# Mutating a minibinder against a DUF4920 protein

The target is a DUF4920 domain-containing protein from Bacteroidota.

Target sequence: MKKILATLAFATSALLFAQKSEIPEAVIGQQYGAGVSDAEVFNVYDTAQLAKELSEKDKLENIVLKAKVTAVCEKKGCWLTLKNDGGETVFVKMKDYAFFLPQSIIGKTVLMTADAERKETSVDELRHYAKDAKKSAEEIAKITKPKKEIRVLARGIKVVS

Starting binder: SEEELREIERLKELREDKREDFREQIEEASEEGDLDGNVTALVMYFMFMEDMRREIERRERRYRRSQ

Folding the sequences together gives this model.
């Protein structure tokens, strides 16, 4: 982390890092991004319902999703994963990478306003990426199935439990 | 505008920070020997690096048009 240079540039960068270090802790009721108003909360999906709908549609727009957070990226919490036991991986990214989440959101249940879609990464693509990441030929050979995941674009998030 | 340029630079820095974070995660997953964890780390890396690249490019095009 660059911590030394001109005060104005550092003030701008420090505000971004202060914004990250000032990211409110994930207590019940805390909101992020555009938030989630009470008027928006109806027809709420869980991850199982989301996966079912995405088996019939390529994309869902302007939904409300309720789910438990299982992981958030370190340093700058610009993405997270959601609990979906026995199902596909659910990745969430924040719209425009414009807001961040604290580590304390792990284990919390959240509501989010979002769009969602299913994606598949083919075996060939996975093997190509594994080669770029310098995995051994043995490791690459173990990749025999495509990876399916659900990708969620979150505009607002609210901690509910 | 200068705000657009700052946002472009912010995203470039974020992308480089995340490249290093993902490299570490991929290395950790290899040490654990978990195939599902390895594949997940690879997908996350590919998805986020490409998504950030596309967003940076999109913003750069907007900036050039506003000159």
């Amino acid at each position: 982390m660059k911590k030394i240079l001109a005060t104005l540039a550092f003030a701008t960068s420090a505000l971004l890092f202060a914004q990250k270090s000032e990211i409110p802790e994930a207590v019940i009721g805390q909101q992020y991004g555009a938030g989630v108003s009470d008027a928006e909360v109806f027809n709420v999906y869980d991850t199982a319902q989301l996966a079912k709908e995405l088996s019939e549609k390529d994309k869902l727009e302007n939904i409300v999703l309720k789910a438990k957070v299982t992981a958030v990226c370190e340093k700058k919490g610009c993405w997270l994963t959601l609990k979906n036991d026995g199902g596909e991986t659910v990745f969430v990214k924040m719209k425009d990478y414009a807001f961040f989440l604290p580590q304390s959101i792990i284990g919390k249940t959240v509501l989010m306003t979002a769009d969602a879609e299913r994606k598949e990464t083919s075996v060939d693509e996975l093997r190509h990426y594994a080669k770029d990441a310098k995995k051994s030929a043995e490791e690459i050979a173990k990749i025999t199935k495509p990876k399916k995941e659900i990708r969620v674009l979150a505009r607002g998030i609210k901690v509910v439990s | 505008s200068e705000e657009e340029l700052r946002e472009i630079e912010r995203l470039k820095e974020l992308r480089e920070d995340k490249r290093e974070d993902f490299r570490e995660q991929i290395e950790e997953a290899s040490e654990e020997g978990d195939l599902d964890g390895n594949v997940t780390a690879l997908v996350m890396y590919f998805m986020f690096m490409e998504d950030m690249r596309r967003e940076i490019e999109r913003r750069e095009r907007r900036y050039r048009r506003s000159q």

Every structure and binding outcome here comes from computer models of the complex, not from measurement.

1. Q: D to E at binder position 21, with Q to M at 25: keep or toss? A: Keep; predicted binding improves. On helix 1, E21 trades a salt bridge with target K75 for packing against target C73 and a hydrogen bond to the backbone of target E74. M25 settles against target W79, which Q25 only grazed. Either mutation could be responsible, and both carry forward into the reference, the best design so far.

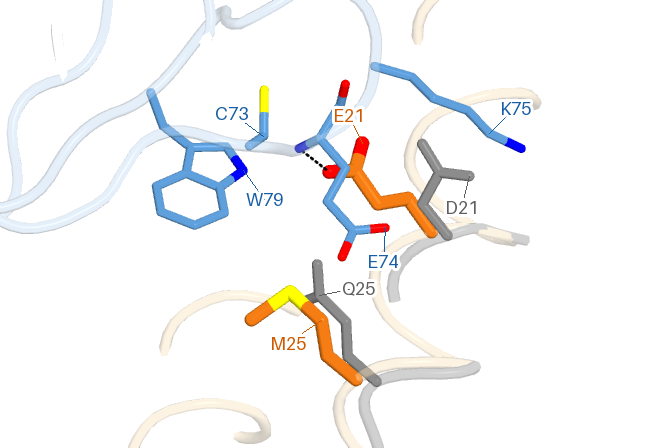
D to E at 21 and Q to M at 25, with old side chains gray, new ones orange, and target C73, E74, K75 and W79 blue. Here and below, any dashes link polar atoms that lie close in one sampled model; a bond that most other predictions lack is treated as absent in the text.

2. Q: How would E to D at position 27, with F to M at 46, change the interaction? A: It would weaken it, the models suggest. D27 gains a salt bridge with target K135, but M46, on helix 2, holds only target Y129 where F46 also reached D132. Losing the ring may matter, though neither mutation is tested alone.

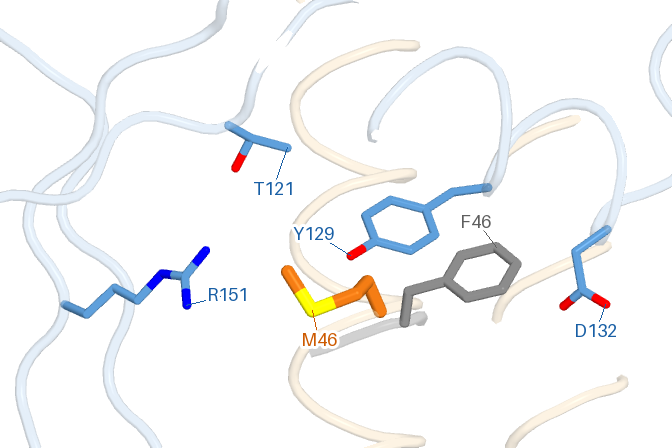
F to M at 46, beside target Y129 and D132.

3. Q: Does S to M at position 30 weaken the interaction? A: Yes, it is predicted to. S30 on helix 1 hydrogen-bonds to target K135 and E139, while methionine merely rests against K135. This charged patch seems to prefer a polar partner.

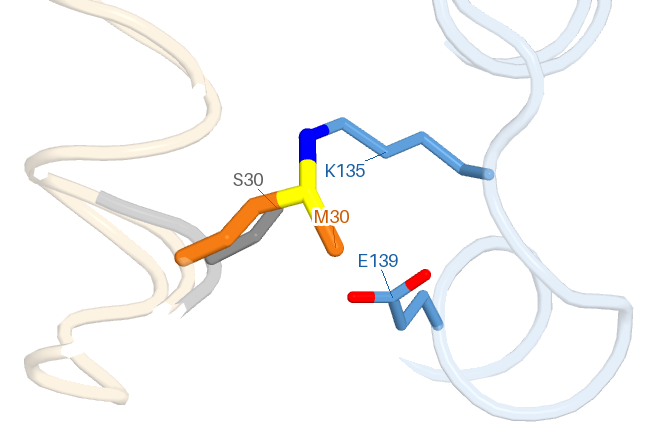
S to M at 30, near target K135 and E139.

4. Q: Does K to L at position 18 give stronger binding than the reference? A: Yes, stronger binding is predicted, and this mutant becomes the reference. Leucine gives up lysine's contacts with target K76 but still touches C78, while binder E24 gains a salt bridge to target K75. Removing a positive charge beside this lysine-bearing loop plausibly helps.

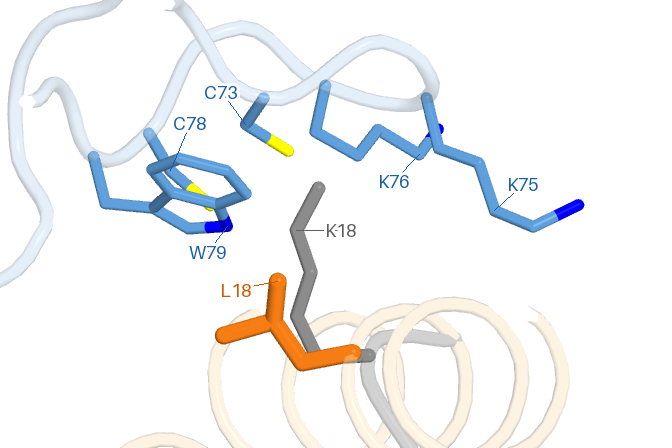
K to L at 18, alongside target K75, K76 and C78.

5. Q: With F to W at position 46, is binding stronger or weaker? A: Neither; it is computed to be about equal. The larger ring keeps target Y129 and D132 and adds H128 to no evident benefit, so F46 stays.

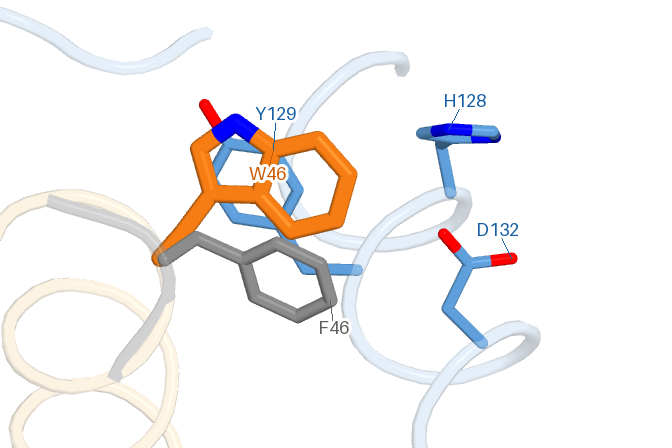
F to W at 46, with target H128, Y129 and D132.

6. Q: Is the binder improved by M to R at position 44? A: It appears not; predicted binding worsens. From helix 2, both side chains lie against target W79 and F91. Arginine adds a salt bridge to target E149 but approaches the like-charged R151. This aromatic surface probably suits an uncharged side chain better.

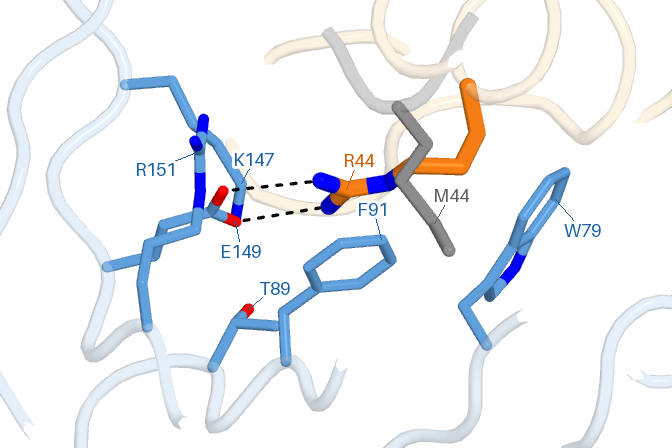
M to R at 44, among target W79, F91, E149 and R151.

7. Q: E to W at position 21, with M to V at 25: keep or toss? A: Toss; modelled binding is far worse. W21 leans on target W79 but loses glutamate's hydrogen bonds to that residue and the E74 backbone. The shorter V25 no longer reaches target W79. Both losses may contribute.

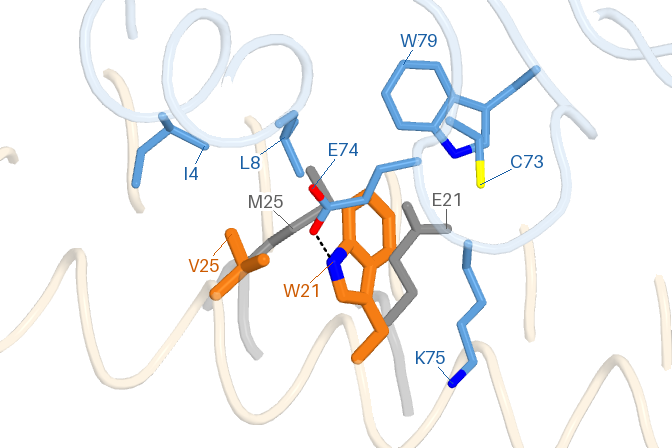
E to W at 21 and M to V at 25, near target C73, E74, K75 and W79.

8. Q: How would L to H at position 42, with D to V at 51, change the interaction? A: It would be expected to weaken it greatly. In the reference, L42 nestles against target Y129 and A130, while D51 forms a salt bridge with target K93 and a hydrogen bond with Y97. Histidine is more polar than leucine, and valine cannot make either bond. The mutant cannot be placed reliably on the target, however, so its contacts are unknown.

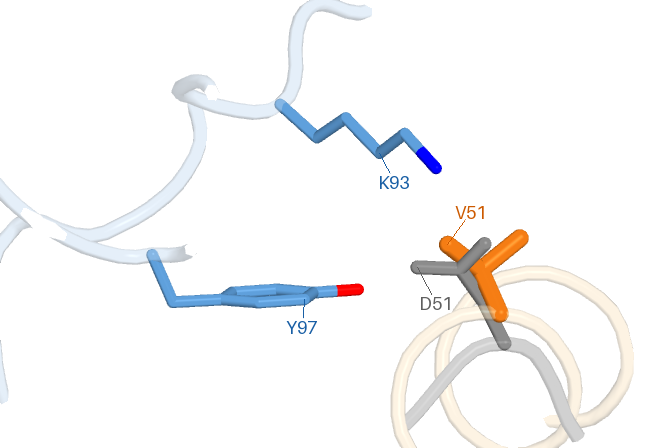
D to V at 51, overlaid on the reference's pose beside target K93 and Y97.

9. Q: Does E to P at position 20 weaken the interaction? A: Yes, the modelled interaction weakens. E20 lies against target K75, whereas proline finds no lasting partner. Proline also lacks a backbone amide hydrogen and may disturb helix 1.

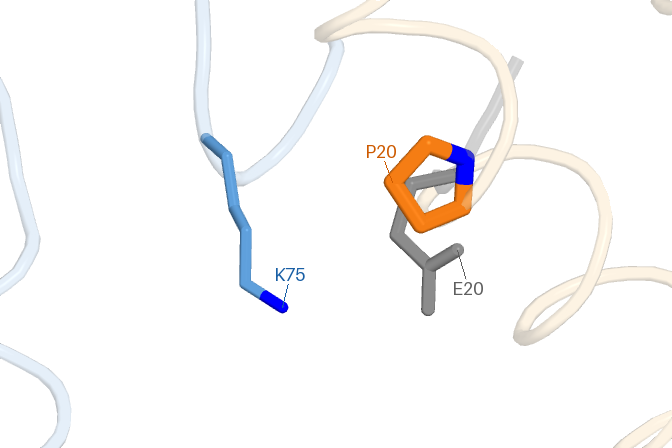
E to P at 20, near target K75.

10. Q: Does F to L at position 22, with M to V at 44, give stronger binding than the reference? A: No, predicted binding falls sharply. L22 loses phenylalanine's contact with target W79. V44 still touches target W79 and F91, but the binder shifts. Together, the smaller side chains may fill this region poorly.

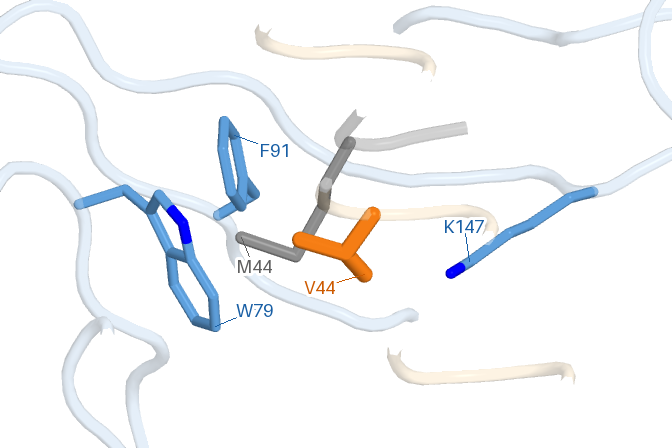
M to V at 44, with target W79, F91 and K147.

11. Q: With E to R at position 21, is binding stronger or weaker? A: Much weaker, by prediction. Arginine hydrogen-bonds to the backbone of target K75, but gives up glutamate's bonds to target E74 and W79 and brings positive charge close to K76. Lost bonds and repulsion probably both count.

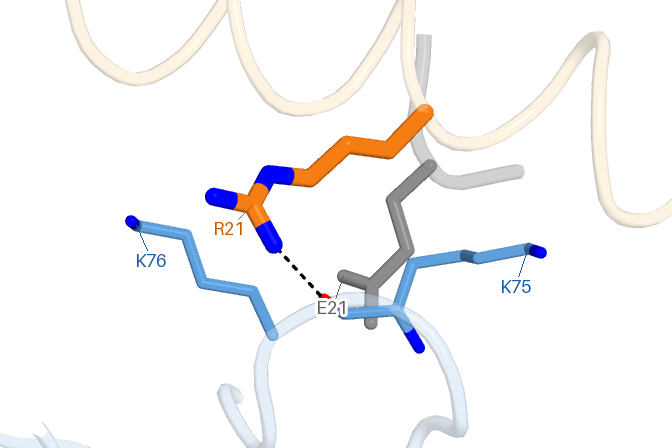
E to R at 21 near target K75 and K76, with the old binder overlaid on the new pose.

12. Q: Is the binder improved by V to I at position 43? A: It appears not; computed binding hardly changes. Isoleucine keeps target K147 and adds T121 and L126, but binder T40 loses its hydrogen bond to target K147. These effects may cancel, and V43 stays.

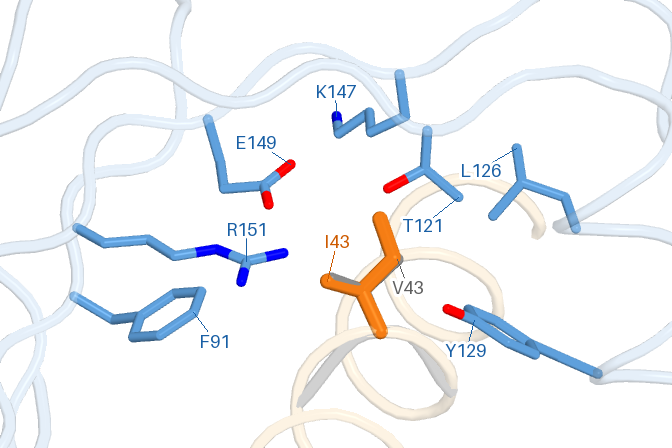
V to I at 43, among target T121, L126 and K147.

13. Q: E to K at position 21: keep or toss? A: Toss; predicted binding drops steeply. Lysine replaces none of glutamate's contacts, and binder M25 loses touch with target W79. As with arginine, positive charge seems ill suited to this spot.

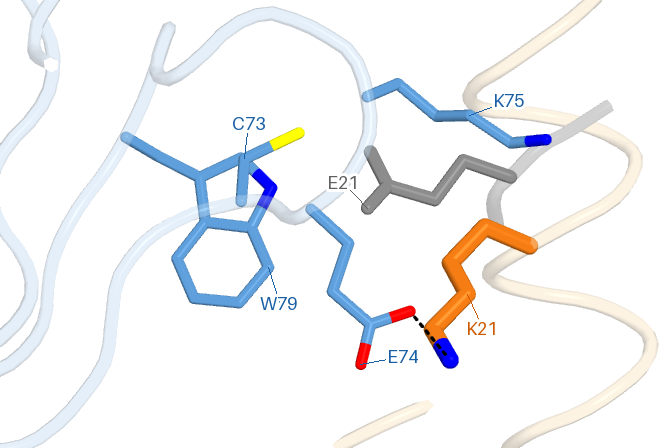
E to K at 21, with target C73, E74, K75 and W79.

14. Q: How would L to V at position 11, with E to R at 21, change the interaction? A: It would weaken it severely, according to the models. V11 loses leucine's contact with target Y97, and R21 this time forms a salt bridge with target E74. Since R21 alone is already very costly, the effect of V11 is unclear.

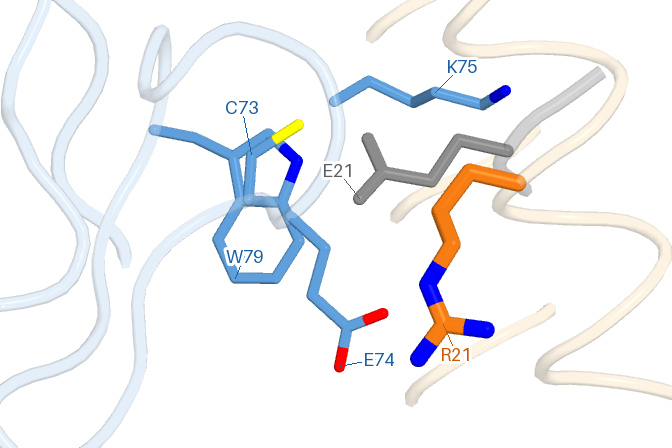
E to R at 21, beside target C73, E74, K75 and W79.

15. Q: Does E to D at position 24, with S to Q at 30, weaken the interaction? A: No, predicted binding is essentially unaffected. D24 drops the salt bridge to target K75. Q30, unlike methionine, preserves serine's hydrogen bonds to target K135 and E139. Neither mutation carries forward.

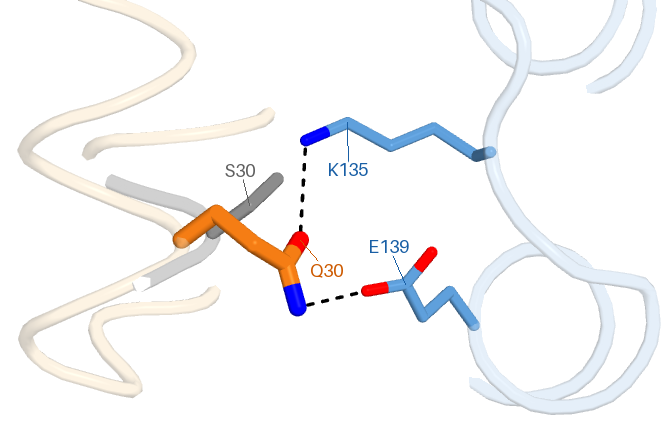
S to Q at 30, near target K135 and E139.

16. Q: Does I to F at position 26 give stronger binding than the reference? A: No, modelled binding weakens. The backbone of I26 hydrogen-bonds to target K135, whereas F26 presses against that lysine without the bond. The bulky ring may fit less well, even though binder N38 picks up a hydrogen bond to the same lysine.

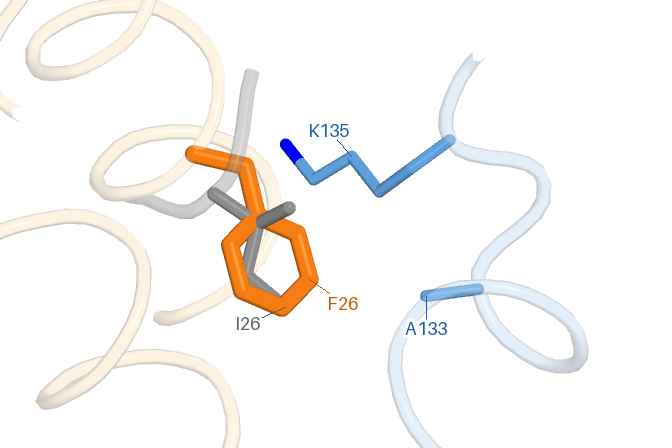
I to F at 26, beside target A133 and K135.

17. Q: With E to D at position 24 alone, is binding stronger or weaker? A: Neither; the predictions are about equal, and E24 stays. The shorter side chain again loses its salt bridge to target K75, suggesting that this pairing contributes little.

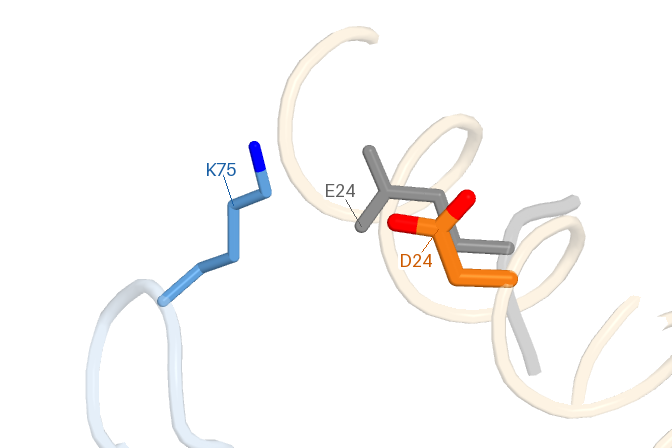
E to D at 24, near target K75.

18. Q: Is the binder improved by N to L at position 38? A: It appears so; predicted binding strengthens, and the mutation is kept. On helix 2, N38 only brushes target K135, and L38 just skims K135 and E139. Elsewhere, binder D51 gains packing against target Y97, and binder S30 loses its hydrogen bond to target K135. These contacts do not clearly explain the gain.

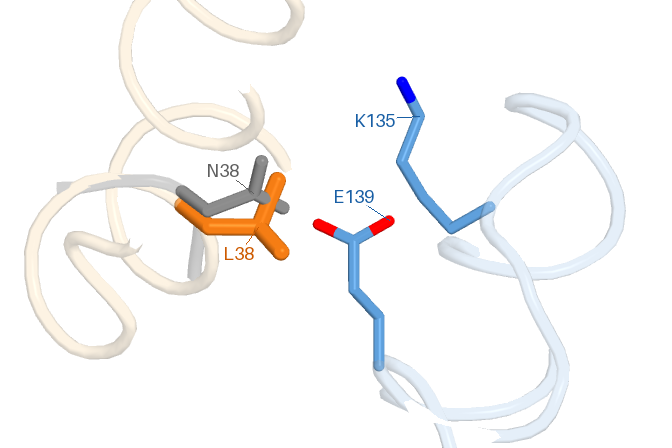
N to L at 38, with target K135 and E139.

The best design overall carries D to E at position 21, Q to M at 25, K to L at 18 and N to L at 38. It is predicted to bind far better than the start, and its interface is modelled with confidence.

Final binder: SEEELREIERLKELREDLREEFREMIEEASEEGDLDGLVTALVMYFMFMEDMRREIERRERRYRRSQ

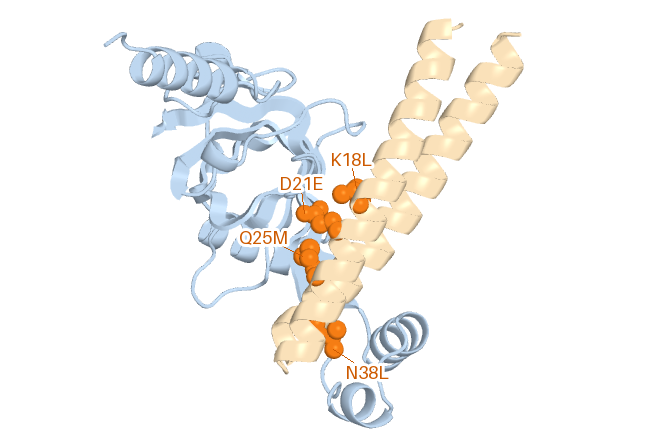
The final complex, with the target pale blue, the binder pale orange and side chains that differ from the start as orange spheres.

On helix 1, the predictions favor glutamate at position 21, hydrogen-bonded to target W79 and the E74 backbone, and leucine over lysine at 18. They also favor sizeable hydrophobic side chains around target W79 and F91, supplied by binder F22, M25 and M44, although 22 and 25 are only changed alongside other positions. Near target K135 and E139, they prefer serine or glutamine at binder position 30, isoleucine at 26 and leucine at 38.

On helix 2, either phenylalanine or tryptophan serves at position 46, against target Y129. Binder L42 and D51, the latter paired with target K93 and Y97, look worth preserving, though their separate roles are untested. Positions 24 and 43 tolerate the conservative swaps tried. The predictions argue against positive charge at 18, 44 and especially 21, proline at 20, and shrinking the side chains that surround target W79.